# Designing an antibody Fv against DRBM domain-containing protein

The target, DRBM domain-containing protein: MAFKQTKGNMTVEACVFPAPGQMFKGALRVTTTRDSKTLQQITGRGCGRPMRSSDAALELAELEARRILGL

The starting Fv, numbered sequentially along its heavy (H:) and light (L:) chains, with target residues left unprefixed: VH: EVQLVQSGAEVKKPGSSVKVSCKASGGSINTFPISWVRQAPGQGLEWMGGIDPLYGTTNYAQKFQGRVTITADESTSTAYMELSSLRSEDTAVYYCARAGPRTLAIYSWGQGTLVTVSS VL: NFMLTQPHSVSESPGKTVTISCTRSSGSIGDLYVYWYQQRPGSAPTTVIYRDDNRPSGVPDRFSGSIDSSSNSASLTISGLKTEDEADYYCQSADKSRKIIVFGGGTKLTVL

The predicted pose of the binder on its target:
């Protein structure tokens, strides 16, 4: 199960995508909620190097998500 | 940066138990899973088990199953490893370490706690 | 359910290059990520290579890691060897299906 956590108005989800050479790259999806009339979603950025397994790539993203959320 | 500070050295008798603490400072205990690794004098590193305090999940090495209990207390930002039925061969330096939640890689180490088991 | 085997000791002269092997007993090394730790006498281990070939901040670039499918092993290579590199080195991986950590037996590096 992929990491997804919310702290305050920020939700960060760890994601993984295929990359060239049968590799995987981690990424973050960041959603920030402003006032009730505005929703801002900042779709993520790549995290770390491409990895041979999806679990390794996802771990890099999860660690960055935990760091961003201050967990 | 989160740092791991362990409790002080202990001298124990055979048959007793020891509980070593590992306090996370500079952040929450939830930021990384915690692994416990020991090293007997002149020997290599031996993994004992670990906990992810965010989810409360534990895993133990088969060799220690039934003798080791690993816990965490979020309110004090501290993880614990308790080893029971101590024998002289349990004399070792016990390390806590920050581990990856998926790969189980060790990213950083506490300073170590010497536990001496002698009559 | 596998072991990681390292040579007990290696030695080499300052300025030279040394390679420390870490061989998987069963299954393919290509299915693993391998981490390397340095331990100086009286100190806790420190990470010098993670995820096969990545260096943490502060680790000199003369430390490198690699995977060799033909010998079913990972390697730590230290070039430009310095006396401060004298330490014990451990490889580590995990059996993710059983959620266990596996260490190699350790290699004592002597710089002569």
């Amino acid at each position: 199960m992929a990491f997804k956590q919310t702290k305050g108005n920020m939700t960060v989800e760890a994601c993984v995508f295929p990359a060239p050479g049968q590799m995987f790259k981690g990424a973050l999806r960041v959603t920030t909620t402003r006032d009730s009339k505005t929703l801002q979603q900042i779709t993520g950025r790549g995290c770390g190097r491409p990895m041979r397994s999806s679990d390794a790539a996802l771990e890099l993203a999860e660690l960055e998500a935990r760091r961003i959320l201050g967990l | 940066e989160v740092q791991l500070v362990q409790s002080g050295a202990e001298v124990k008798k055979p048959g007793s138990s020891v509980k070593v603490s590992c306090k996370a400072s500079g952040g929450s205990i939830n930021t990384f899973p915690i692994s416990w690794v020991r090293q007997a004098p002149g020997q290599g590193l031996e993994w004992m088990g670990g906990i992810d305090p965010l989810y409360g999940t534990t895993n133990y090495a088969q060799k220690f199953q039934g003798r080791v209990t690993i816990t965490a207390d979020e309110s004090t930002s501290t993880a614990y490893m308790e080893l029971s039925s101590l024998r002289s061969e349990d004399t070792a330096v016990y390390y806590c370490a920050r581990a990856g939640p998926r790969t189980l890689a060790i990213y950083s180490w506490g300073q170590g706690t010497l536990v001496t088991v002698s009559s | 359910n596998f072991m990681l085997t390292q040579p007990h000791s290696v030695s080499e002269s300052p300025g030279k290059t040394v390679t420390i092997s870490c061989t998987r007993s069963s299954g393919s090394i290509g299915d693993l990520y391998v981490y390397w730790y340095q331990q100086r006498p009286g100190s806790a281990p420190t990470t010098v290579i993670y995820r096969d070939d990545n260096r943490p901040s502060g680790v000199p670039d003369r430390f490198s890691g690699s995977i060799d499918s033909s010998s079913n092993s990972a390697s730590l290579t230290i070039s430009g060897l310095k006396t401060e590199d004298e330490a014990d080195y451990y490889c580590q991986s995990a059996d993710k299906s059983r959620k266990i950590i596996v260490f190699g037996g350790g290699t004592k590096l002597t710089v002569l």

Every structure and outcome here comes from computation, and none from measurement.

## L to W at position H:54 and Y to F at position H:55

In CDR-H2, H:L54 rests against R66, while H:Y55 only grazes F3, Q5 and R66. What happens when they become tryptophan and phenylalanine?

The pair is predicted to improve binding, and this becomes the best design so far. H:W54 spreads across F3, Q5, R66 and L69 and hydrogen-bonds to Q5, while H:F55 settles against F3 and Q5. Nearby, H:T31 gains contact with R66, H:N30 loses its backbone hydrogen bond to it, and H:F32 eases off L63. The two aromatic side chains probably cover this patch more fully, though their contributions cannot be separated.

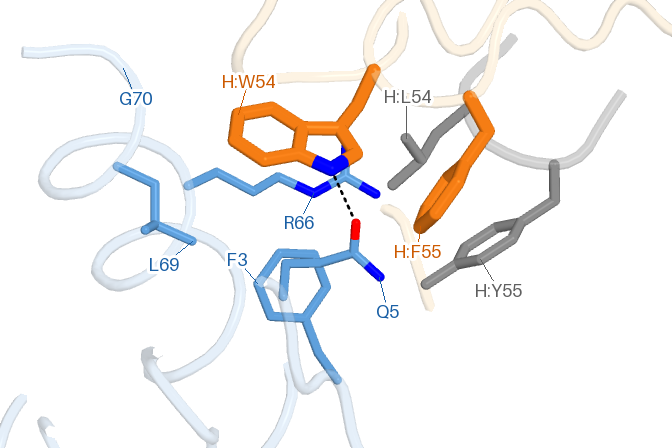
L to W at H:54 and Y to F at H:55 near F3, Q5, R66 and L69, with old side chains gray, new ones orange and target residues blue. The close-ups each come from a single predicted structure, whose polar contacts are dashed; the text follows the consensus of the predictions, so the two can differ.

## W to L at position H:54 and P to L at position H:101

H:W54 covers F3, Q5, R66 and L69, and H:P101 in CDR-H3 sits against the helical residues E59, E62, L63 and R66. How does leucine fare in both places?

The design scores far below the best so far and is dropped. It cannot be reliably placed on the target. Since the starting design accommodates H:L54, suspicion falls mainly on losing the proline.

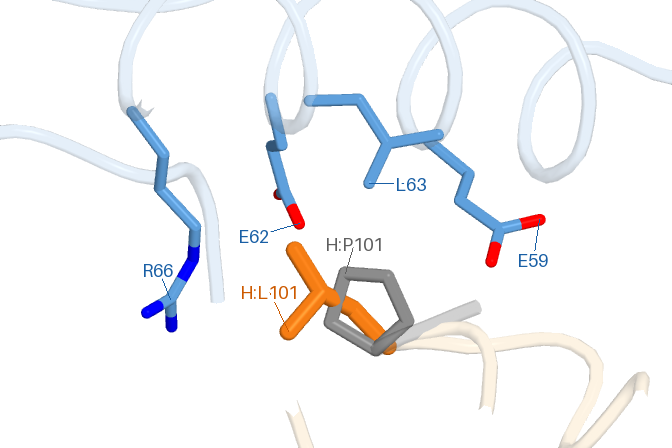
P to L at H:101 beside E59, E62, L63 and R66.

## T to S at position H:31 and P to Y at position L:56

H:T31 in CDR-H1 leans on R66, whereas L:P56 in CDR-L2 has no consistent target contact. What do serine and tyrosine do here?

They are predicted to be tolerated, without a gain, and are not kept. H:S31 only brushes L63, R66 and R67, and L:Y56 finds no regular partner. New contacts from L:R51 to S53 and L:D53 to R52 may offset the looser fit at H:31.

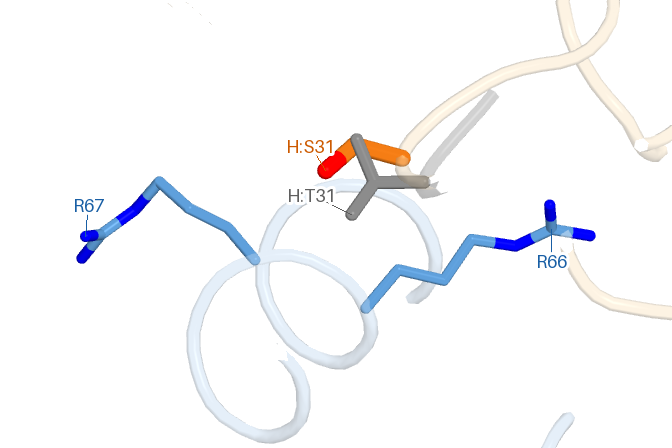
T to S at H:31 near R66 and R67.

## N to L at position H:30

H:N30 in CDR-H1 now makes only glancing contact with R66. Does a hydrophobic leucine change anything?

The prediction is essentially unchanged, so asparagine stays. H:L30 is just as marginal, although H:T31 reaches R67 and L:D53 forms a salt bridge with R52. The position seems too peripheral to bury a leucine.

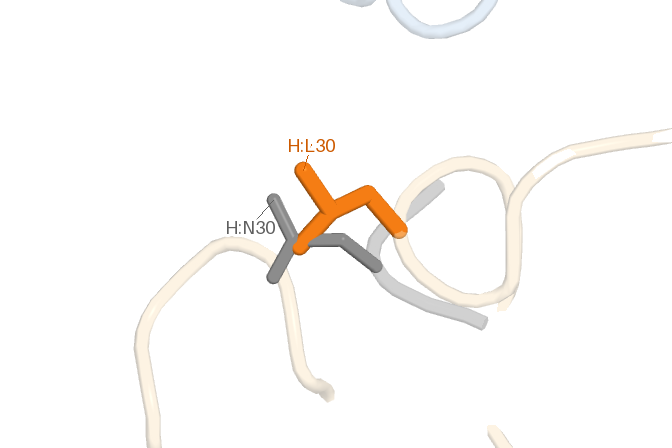
N to L at H:30, with no target residue close enough to draw.

## F to Y at position H:32 and I to S at position L:29

H:F32 in CDR-H1 skims L63 and R66, and L:I29 in CDR-L1 makes no lasting contact. What follows from making both more polar, as tyrosine and serine?

Together they are expected to help, and both are carried forward. H:Y32 lies against L63, while L:S29 stays out of the interface. H:T31 trades its packing against R66 for a backbone hydrogen bond, H:T103 meets A56, and L:R51 meets S53. A closer fit along the helix is a plausible cause, but neither mutation is tested alone.

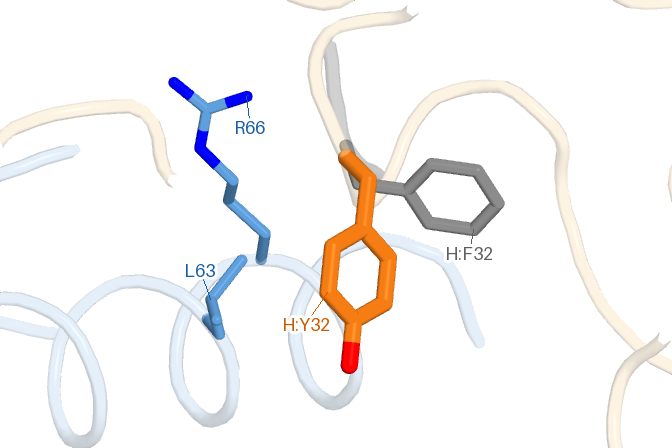
F to Y at H:32 beside L63 and R66.

## G to E at position H:100 and P to R at position H:101

In CDR-H3, H:G100 grazes E59, and H:P101 meets E59, E62, L63 and R66. How does this charged surface receive a glutamate and an arginine?

The mutations are predicted to be severely damaging and are discarded. No dependable binding arrangement emerges. Glycine and proline have unusual backbone preferences, so long charged replacements may distort the loop or crowd the helix.

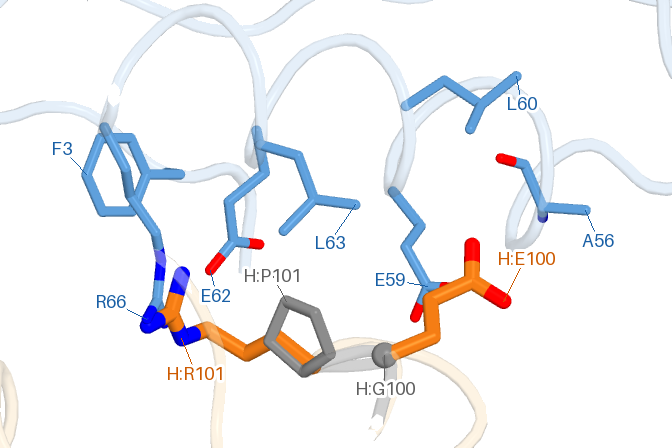
G to E at H:100 and P to R at H:101, laid onto the earlier design's pose near E59, E62, L63 and R66.

## F to H at position H:55

H:F55 in CDR-H2 lies against F3 and Q5. What if its ring becomes the smaller, more polar one of histidine?

This is expected to hurt, so phenylalanine remains. H:H55 only brushes Q5 and R66. H:W54 loses its hydrogen bond to Q5 and a contact with K7, and H:R102 loses a salt bridge with E62. A nonpolar ring probably suits F3 better and may also brace the tryptophan.

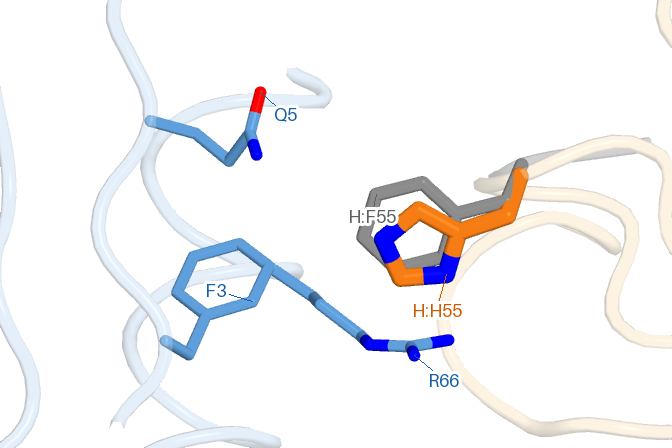
F to H at H:55 near F3, Q5 and R66.

## N to L at position H:30, alongside H:Y32

H:N30 still only skims R66, but its loop now carries H:Y32. How does leucine fare in this setting?

It scores about level with the best design so far and is set aside. H:L30 grazes K7 and R66, H:T31 exchanges its hydrogen bond to R66 for contact with L63, and H:T103 leaves A56. Again, leucine appears to find little to grip.

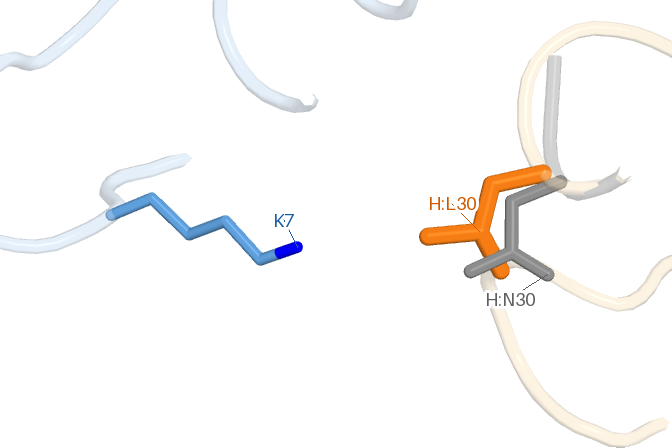
N to L at H:30 near K7.

## P to L at position H:33

H:P33 in CDR-H1 has only a faint contact with R66. What comes of exchanging this proline for leucine?

The mutation is predicted to be advantageous and joins the best design so far. H:L33 has no consistent target contact. H:T31 gains L63 and loses its hydrogen bond to R66, and H:T103 leaves A56. The previous design shows those same shifts without benefit, so the contacts do not explain the gain. An effect on loop shape is possible.

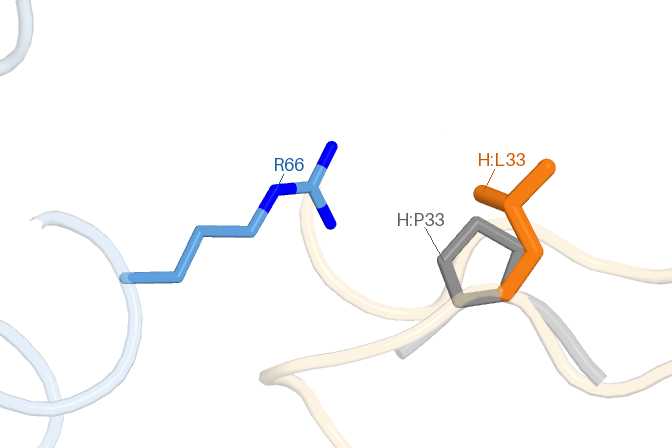
P to L at H:33 near R66.

## Y to F at position H:107 and R to S at position L:51

H:Y107 in CDR-H3 rests on E59 and L63 and hydrogen-bonds to E59, while L:R51 in CDR-L2 contacts S53. What is the effect of trimming them to phenylalanine and serine?

The pair is predicted to be tolerated but offers no advance, and is not adopted. H:F107 keeps both contacts without the hydrogen bond, and L:S51 just brushes M51 and A56. This suggests that the ring at H:107 matters more than its hydroxyl.

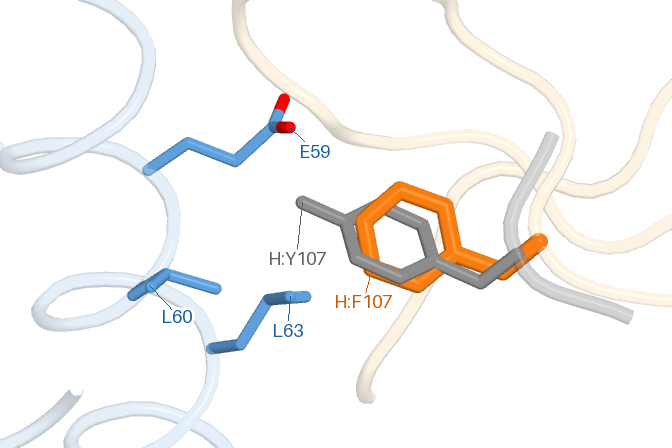
Y to F at H:107 beside E59, L60 and L63.

## W to N at position H:54 and P to A at position H:101

H:W54 spans F3, Q5, K7, R66 and L69, and H:P101 touches E59, E62, L63 and R66. Where do the smaller asparagine and alanine leave the design?

They are predicted to impair binding greatly, and neither is kept. The Fv has no trustworthy placement on the target. Lost aromatic surface, a looser CDR-H3, or both could be responsible.

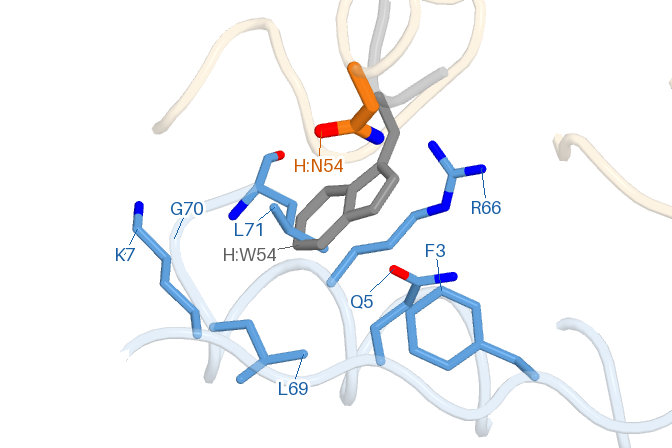
W to N at H:54 among F3, Q5, K7, R66 and L69.

## T to W at position H:31 and F to T at position H:55

H:T31 now contacts L63, and H:F55 contacts F3 and Q5. What if CDR-H1 gains a ring through tryptophan while CDR-H2 gives one up for threonine?

This design scores below the best so far and is left behind. H:W31 reaches R67, but H:T55 makes no lasting contact and H:W54 loses K7. The resemblance to the histidine result points to the missing phenylalanine, although H:W31 may contribute.

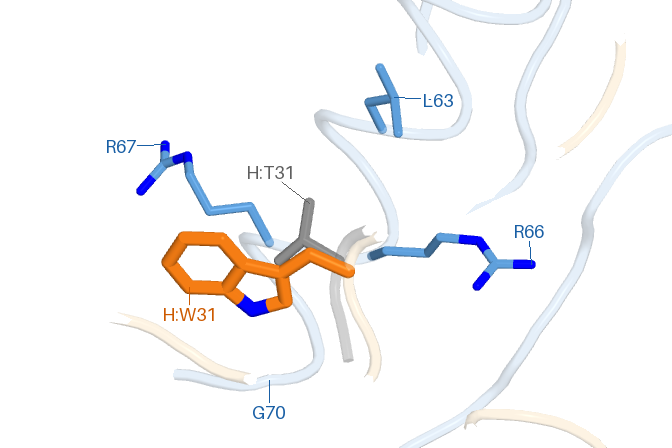
T to W at H:31 near L63, R66 and R67.

## L to P at position H:104 and Y to M at position H:107

Within CDR-H3, H:L104 skims E59, while H:Y107 hydrogen-bonds to E59 and lies against it and L63. How does the loop respond to proline and methionine?

The mutations are predicted to destabilize the complex sharply and are dropped. The binding geometry is too uncertain to show contacts. Proline may bend the backbone beside H:R102 and H:T103, which both hold E59, and methionine may be a poor substitute for a flat ring.

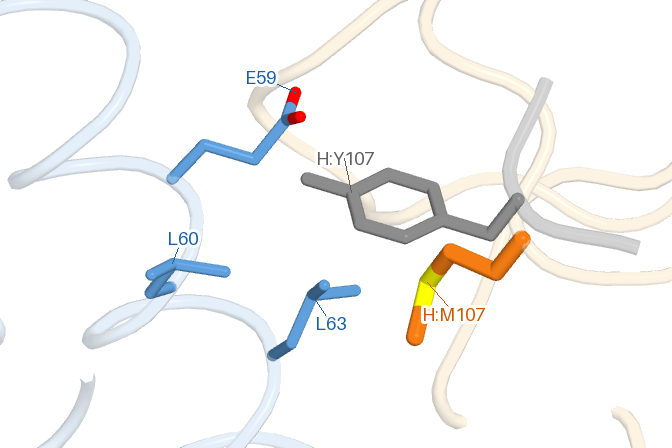
Y to M at H:107, laid onto the earlier design's pose beside E59, L60 and L63.

## W to D at position H:54 and N to Y at position L:54

H:W54 touches the positively charged K7 and R66 as well as F3, Q5 and L69, and L:N54 in CDR-L2 touches M51. What do a negatively charged aspartate and a tyrosine bring?

They are expected to hurt badly, and the best design so far stands. H:D54 does form a salt bridge with R66, and it joins H:N30 and H:T31 in contacting L71, while L:Y54 meets R49. However, the tryptophan's other contacts vanish and H:F55 loses F3. A charge pair apparently cannot replace broad aromatic coverage, though the light-chain mutation may share the blame.

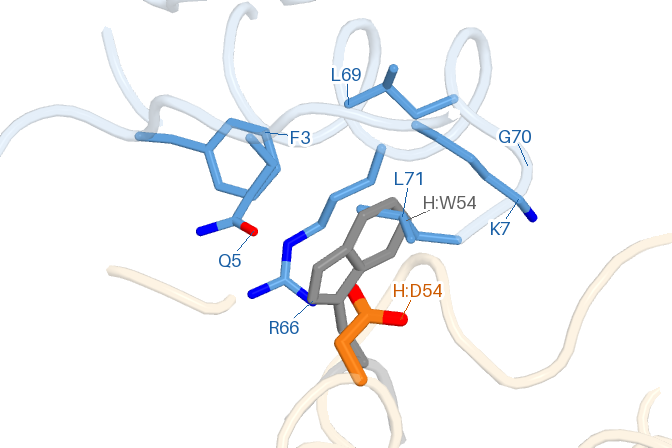
W to D at H:54 among F3, Q5, K7, R66, L69 and L71.

## Y to Q at position L:33

L:Y33 in CDR-L1 touches S53 in the starting design but now has no regular partner. Does glutamine make a difference?

The mutation is predicted to be neutral, and tyrosine stays. L:Q33 also lacks a consistent contact, which probably explains the indifference.

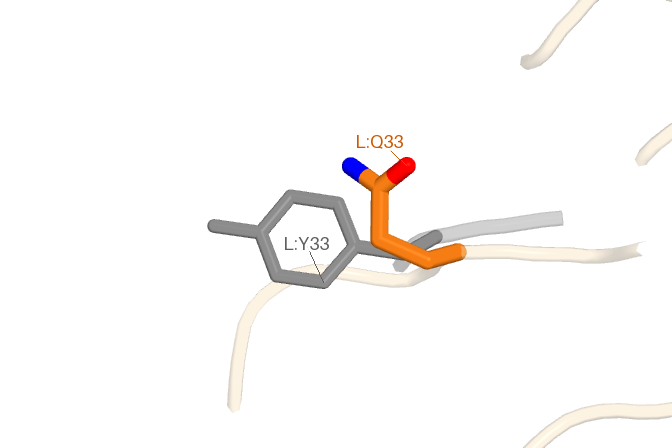
Y to Q at L:33, with no target residue close enough to draw.

## The final design and what the target wants

The overall best design: VH: EVQLVQSGAEVKKPGSSVKVSCKASGGSINTYLISWVRQAPGQGLEWMGGIDPWFGTTNYAQKFQGRVTITADESTSTAYMELSSLRSEDTAVYYCARAGPRTLAIYSWGQGTLVTVSS VL: NFMLTQPHSVSESPGKTVTISCTRSSGSSGDLYVYWYQQRPGSAPTTVIYRDDNRPSGVPDRFSGSIDSSSNSASLTISGLKTEDEADYYCQSADKSRKIIVFGGGTKLTVL

It carries H:Y32, H:L33, H:W54, H:F55 and L:S29, scores far above the starting design, and has a confidently predicted interface.

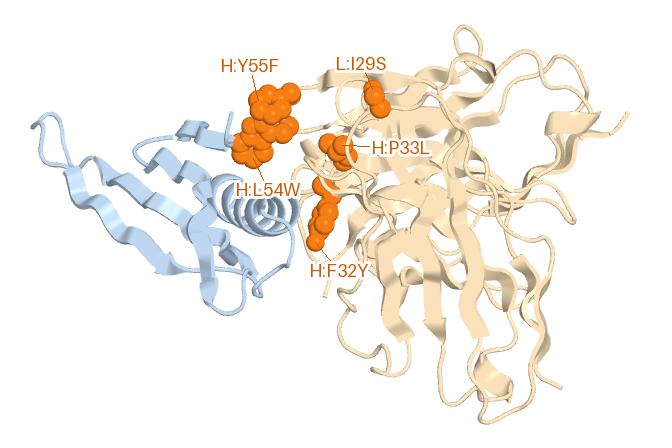
The whole final complex, with the target pale blue, the binder pale orange and side chains that differ from the start as orange spheres.

The predictions favor large aromatic side chains in CDR-H2: tryptophan at H:54 across F3, Q5, K7, R66 and L69, and phenylalanine at H:55 against F3 and Q5. Along the helix, they favor keeping proline at H:101 and an aromatic ring at H:107, where the hydroxyl appears optional. Leucine is preferred to proline at H:33, and tyrosine at H:32 against L63 is favored in combination with L:S29.

Polar contacts complete the modelled interface, although no mutation tests them. H:R102 and H:T103 hydrogen-bond to E59, and salt bridges join H:R102 to E62, H:D52 to R66, L:D53 to R52 and L:K96 to D55.

The peripheral positions H:30 and L:33 accept the replacements tried without a predicted gain. What the predictions disfavor is putting smaller, polar side chains at H:54 or H:55, or making changes likely to reshape CDR-H3 around H:G100, H:P101 and H:L104.